Side-chain swaps in a minibinder against ribosomal protein S18-alanine N-acetyltransferase

The target, from Myxococcia: MAAARDTSARAALRIASAEDIPAILAIERASFASPWTEKMFADELKNEWSNVWVAEAGEPRRVVAFTVFWVACDEIHVLNVAVAPEERRRGHARLLLRSILAFGEHRRLSHVVLEVRPSNLGAQRLYQSLDFRPVGVRPRYYQDNGEDAILMVRMLRR

The starting minibinder, 71 residues long: MLDREFFSRYGSLDGLVMRGREELGVDIFESDDLDEAIERILELASPSMPIDLARRFLRQMAERRREYRPR

Here is the predicted structure of the unmutated complex.
């Protein structure tokens, strides 16, 4: 290492604002063939139970990952997690998910739930490493190719 | 369905979606009449579930899938 790393260079989370939408869209478009739209992200920022968080890292600091999750009743539903291509495999998705789990535990919520493609083995391994487990299937959930969704749940300590 | 009874036992919103499909044959992701589908599913809700919140959640969940591309 040429120089000692500064803790300010590590990823840090914060709540997203409308000013973050361009960076979020860039990550979204780089991550998915059928990306969410600018309007969809703007709507989530205004949605009563939606939470949009970003991870910032680097010098200069920039948005490198984001998540969208809903809190309703006593459960969290994770809708989207994505990491900038050049920042993948650096723990950003795990950081976001661990922080969602901590958020839910602090509020004494029951569980976190998400959908994942059977073909997305990397995401499944990540979720399993955070103690999510499969609990069901939504048949033909993904419209592009007709894949089922695996429904995975992580119980929270209340 | 590995933990179908888990959702039934704990009364979750996602559990209502699963039970609607299995018990009533109602699938909010495929229904031609979303409002009717939601009201049918809500008949399965426990008395303690806040029905107005559940109705809004189910609608947003179905509409998001129909308008948005899930991950």
């Amino acid at each position: 290492m040429a120089a000692a790393r500064d803790t300010s260079a590590r990823a840090a989370l914060r709540i997203a604002s409308a000013e973050d939408i361009p960076a979020i869209l860039a990550i979204e478009r780089a991550s998915f063939a059928s990306p969410w739209t600018e309007k969809m992200f703007a709507d989530e920022l205004k949605n009563e139970w939606s939470n949009v968080w970003v991870a910032e890292a680097g010098e200069p600091r920039r948005v490198v990952a984001f998540t969208v999750f809903w809190v309703a009743c006593d459960e969290i539903h994770v809708l989207n997690v994505a990491v900038a291509p050049e920042e993948r495999r650096r723990g950003h998705a795990r950081l976001l998910l661990r922080s969602i789990l901590a958020f839910g535990e602090h509020r004494r919520l029951s569980h976190v739930v998400l959908e994942v493609r059977p073909s997305n083995l990397g995401a499944q391994r990540l979720y399993q490493s955070l103690d999510f487990r499969p609990v069901g299937v939504r048949p033909r959930y993904y419209q592009d190719n007709g894949e089922d969704a695996i429904l995975m749940v992580r119980m929270l300590r209340r | 369905m590995l933990d179908r009874e888990f959702f039934s036992r704990y009364g979750s919103l996602d559990g209502l979606v699963m039970r609607g499909r299995e018990e009533l044959g109602v699938d909010i992701f495929e229904s031609d009449d979303l409002d009717e589908a939601i009201e049918r599913i809500l008949e399965l809700a426990s008395p303690s579930m806040p029905i107005d919140l559940a109705r809004r959640f189910l609608r947003q969940m179905a509409e998001r899938r129909r308008e948005y591309r899930p991950r």

The site on this acetyltransferase spans strands carrying hydrophobic residues (W70, V113, V135, L151, V153, M155) and polar ones (E75, H77, E115, R138), bordered by loop aromatics (F32, W49, Y141). The binder meets it mainly with helices 1 and 3 and both terminal loops. All structures here, and every call on whether a swap helps, hurts or changes nothing, are computed rather than measured. Each design is compared with the parent, meaning the best design so far.

Here the swap is F57Q, in helix 3, and predicted binding is diminished. The phenylalanine rests against target W49, W70 and A72. Glutamine adds a hydrogen bond to the target's V71 backbone but loses W70, which suggests that the polar bond is a poor trade for aromatic packing.

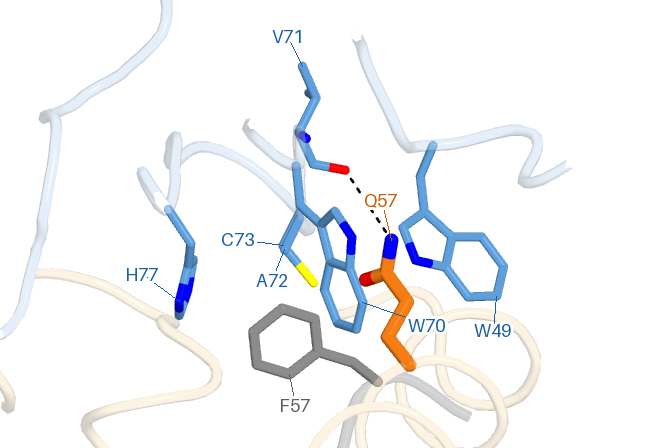
F57Q, with the old side chain gray, the new one orange, and target residues including W49, W70 and V71 blue. These views use one predicted model apiece and draw its polar contacts as dashes; a bond that most other predictions lack is treated as absent in the text.

When it comes to D14H, in helix 1, modelled binding gets worse. Aspartate sits near target acids E75 and E115 but forms a salt bridge with R138. Histidine keeps the contacts with target H77 and V113 and makes only a hydrogen bond to R138, so the lost charge pairing may contribute.

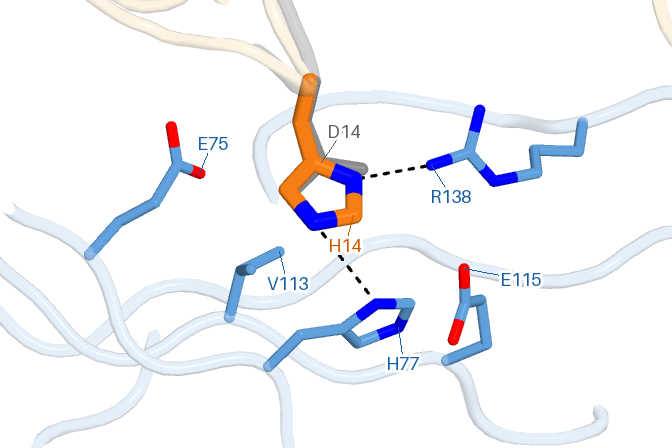
D14H among target E75, H77, V113, E115 and R138.

R4K+P50G appears inconsequential for predicted binding, and the parent stays. Both swaps are in loops, and neither residue at position 4 holds a steady contact. Glycine gives up the proline's contact with target C73, but binder L53 picks it up, perhaps compensating.

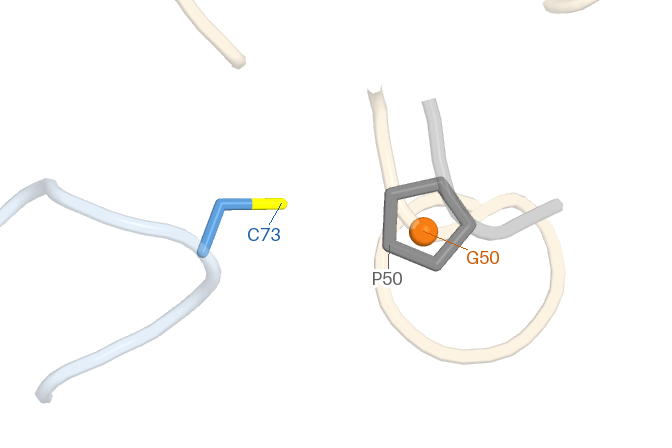
P50G beside target C73.

Following F7Y+R65Y, computed binding is enhanced, and this becomes the parent. Either ring at loop position 7 lies against target V135. In helix 3, Y65 keeps the arginine's packing and backbone hydrogen bond with target Y141, while letting go of R140 and Q143. Elsewhere, binder F6 gains target V135, and binder D14 trades its hydrogen bond to target H77 for a backbone one to E75. Neither swap can take the credit alone.

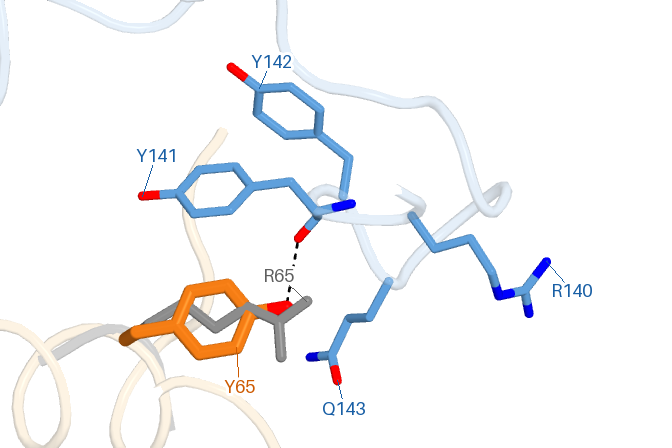
R65Y alongside target R140, Y141, Y142 and Q143.

The P50M+M61Y design is predicted to bind far less tightly than the parent. It cannot be placed reliably on the target, so its contacts are unknown. In the parent, P50 touches target C73, and M61 in helix 3 only grazes target W70, H77, E115 and R138. An altered loop or a poorly accommodated tyrosine hydroxyl could be responsible.

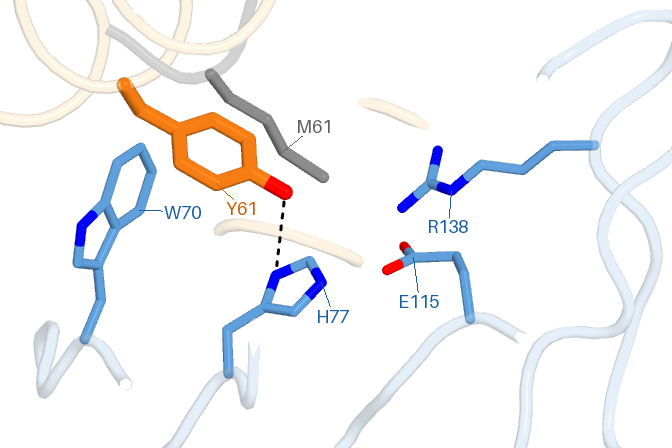
M61Y with target W70, H77, E115 and R138.

Here R9S+F57L is examined, and expected binding is greatly diminished. No trustworthy complex emerges. The parent's loop residue R9 has no stable partner, whereas its F57 contacts target W49, W70, A72 and H77. Given F57Q, losing the ring is the likelier cause, though this pair does not isolate it.

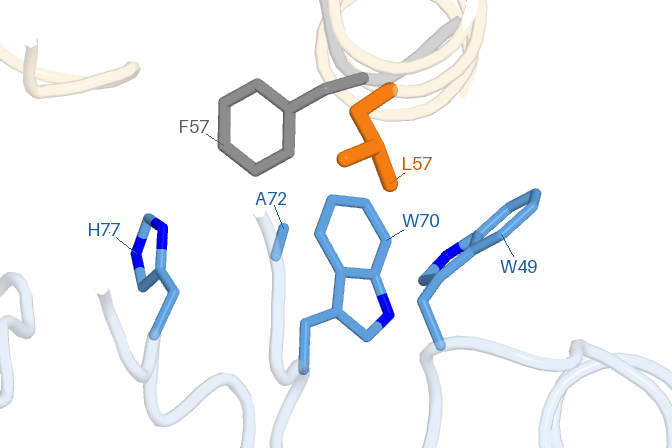
F57L with target W49, W70, A72 and H77.

With F6N+R64T, predicted binding gets much worse, and the binder's placement becomes uncertain. The parent's F6 reaches from the N-terminal loop onto target H111, V135, V153 and M155, while its R64 in helix 3 lies against target W70. Short polar side chains probably cover these surfaces poorly, but either swap could dominate.

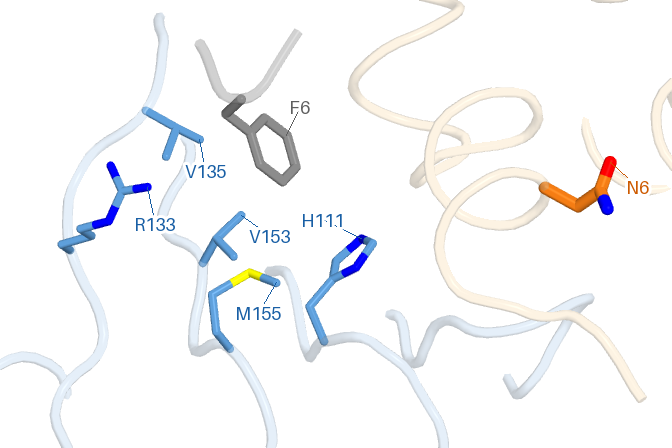
F6N, laid onto the parent's pose, with target H111, V135, V153 and M155.

L2E+D14L+R71T appears severely detrimental to modelled binding, leaving no dependable pose. The parent's L2 only brushes the target, but its D14 and C-terminal R71 form salt bridges with target R138 and E28, respectively. Neither replacement can make such a bridge, which is one possible explanation.

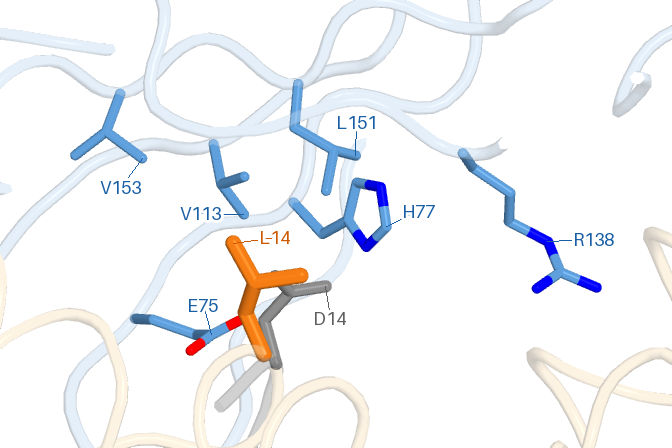
D14L with target E75, H77, R138 and L151.

Following D14R+Q60K, computed binding is sharply reduced, and the new contacts cannot be read with confidence. Arginine puts a positive charge where aspartate pairs with target R138. Lysine, in helix 3, may disrupt the glutamine's hydrogen bonds to target N47 and W49. The two effects cannot be separated.

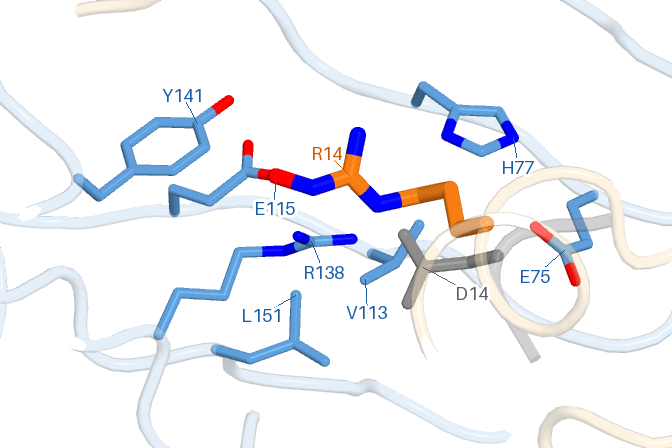
D14R with target E75, H77, E115 and R138.

The M18F design is predicted to bind more tightly than the parent and replaces it. This helix 1 position still rests on target G136 and L151, though no longer on R138. The N-terminal loop also adjusts: binder L2 settles onto target P134 and V135, and binder D3 moves its backbone hydrogen bond from V135 to P134. The rigid ring may fit this strand surface better than flexible methionine does.

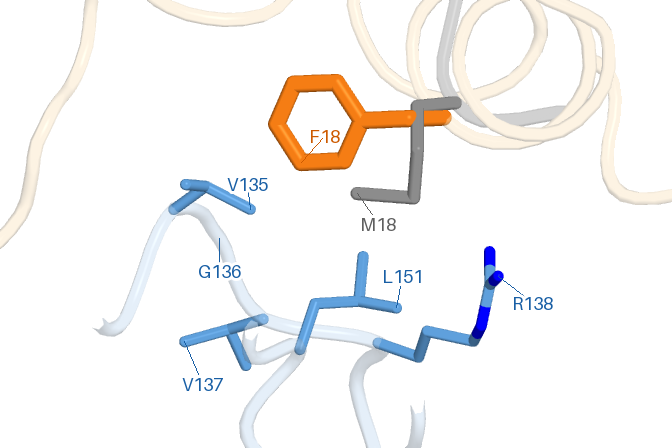
M18F near target G136, R138 and L151.

Here the swaps are D14Q+L53E+R71Q, and predicted binding is strongly diminished. New hydrogen bonds form from binder Q14 to target H77 and R138, and from E53 in binder helix 3 to the target's C73 backbone. However, position 14 loses target H111, and the salt bridge from position 71 to target E28 becomes a hydrogen bond. The added bonds apparently fail to cover these losses.

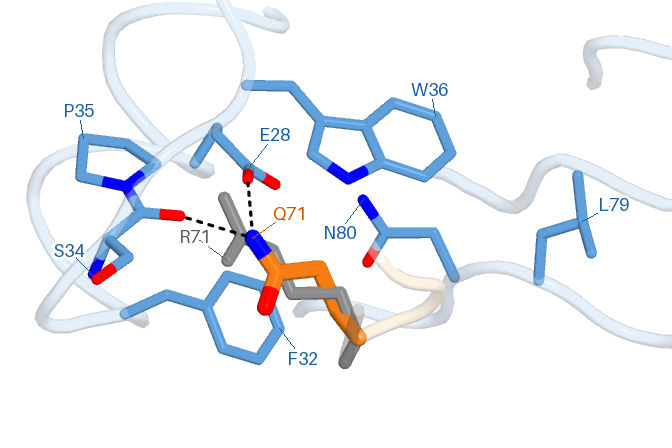
R71Q with target E28, F32, W36, L79 and N80.

As for L2V+D14Q+R71Q, modelled binding gets far worse. The shorter valine hardly reaches target V135, where leucine covers P134 through G136. The contact with target H111 and the salt bridge to E28 disappear again, so a large predicted drop does not require L53E.

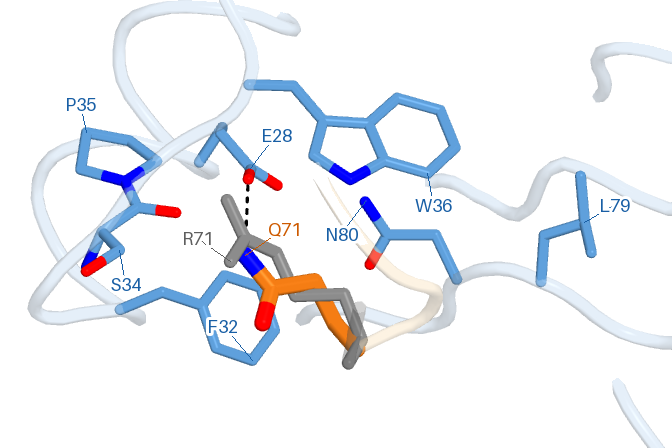
R71Q with target E28, F32, S34, L79 and N80.

R71Q alone appears detrimental to computed binding. Glutamine retains target F32, W36 and S34, but loses N80 and offers E28 only a neutral hydrogen bond. Arginine's charge and reach both plausibly help here.

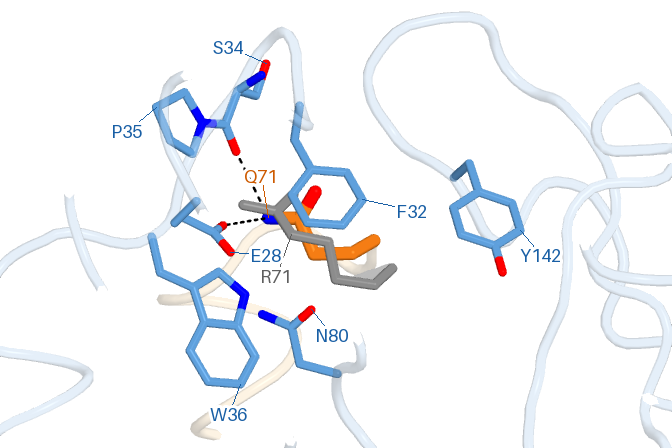
R71Q with target E28, F32, S34, W36 and N80.

Following M61F+R69G+R71Q, predicted binding is enhanced, and all three swaps pass into the new parent. F61 sits against target H77, where methionine made only glancing contacts nearby. In the tail, G69 loses target S34 but keeps the backbone hydrogen bond to W36, and Q71 touches target F32 and N80 without the E28 salt bridge. Since R71Q alone is unfavorable, the gain presumably involves the new ring, a more flexible tail, or both.

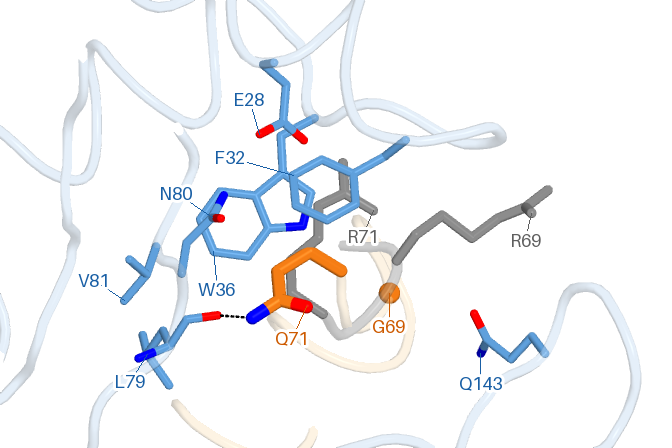
R71Q and R69G with target E28, F32, W36 and N80.

The L2V+Y10H+D14Q design is expected to bind less tightly than the parent. V2 loosens the leucine's hold on target P134 through G136, and loop residue H10 only skims target M155, which tyrosine packs against. Q14 again exchanges target H111 for H77 and R138. Any of these could contribute.

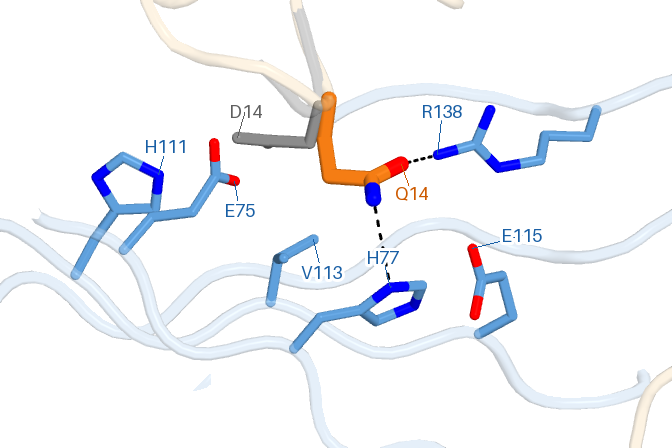
D14Q with target E75, H77, H111 and R138.

Here D14Q is examined by itself, and predicted binding is diminished. Glutamine keeps the backbone hydrogen bond to target E75, removes the like-charge pairing with it, and bonds to H77 and R138, while losing H111 and V113. That looks like a fair trade, so the contacts do not fully explain the result.

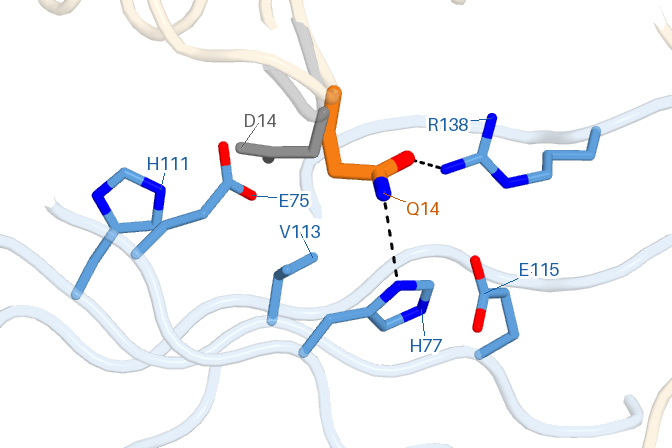
D14Q with target E75, H77, H111, V113 and R138.

The best design overall carries F7Y+M18F+M61F+R65Y+R69G+R71Q. It has a confidently modelled interface and is predicted to bind far better than the start.

Its sequence: MLDREFYSRYGSLDGLVFRGREELGVDIFESDDLDEAIERILELASPSMPIDLARRFLRQFAERYREYGPQ

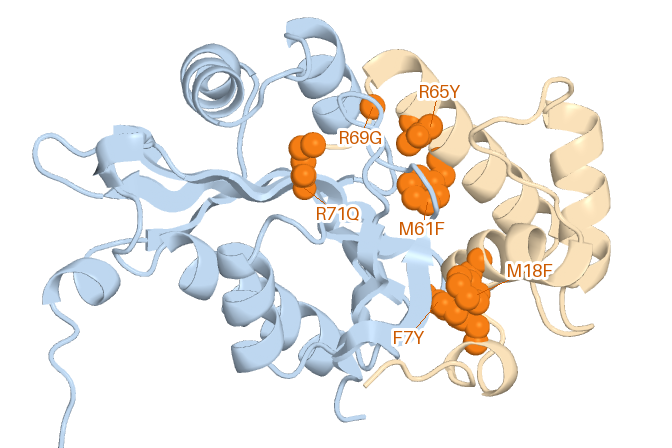
The final complex, with the target pale blue, the binder pale orange and side chains that differ from the start as orange spheres.

For this target, the predictions favor a binder with broad aromatic coverage. Single swaps support phenylalanine at binder position 18, over target G136 and L151, and at 57, against target W70. Evidence from combined swaps is less direct, but points to binder F6 on the target's V135, V153 and M155 patch, Y7 on V135, F61 on H77 and Y65 on Y141. It also favors keeping binder L2, Q60 and R64, whose side chains reach target P134, N47 and W70, respectively.

At binder position 14, the predictions prefer aspartate to every replacement tried, even as its partners shift. Arginine beats glutamine at 71 in isolation, although glutamine is tolerated alongside F61 and G69. They argue against shrinking the hydrophobic anchors, against P50M together with M61Y, and against giving up packing or a salt bridge merely to add hydrogen bonds.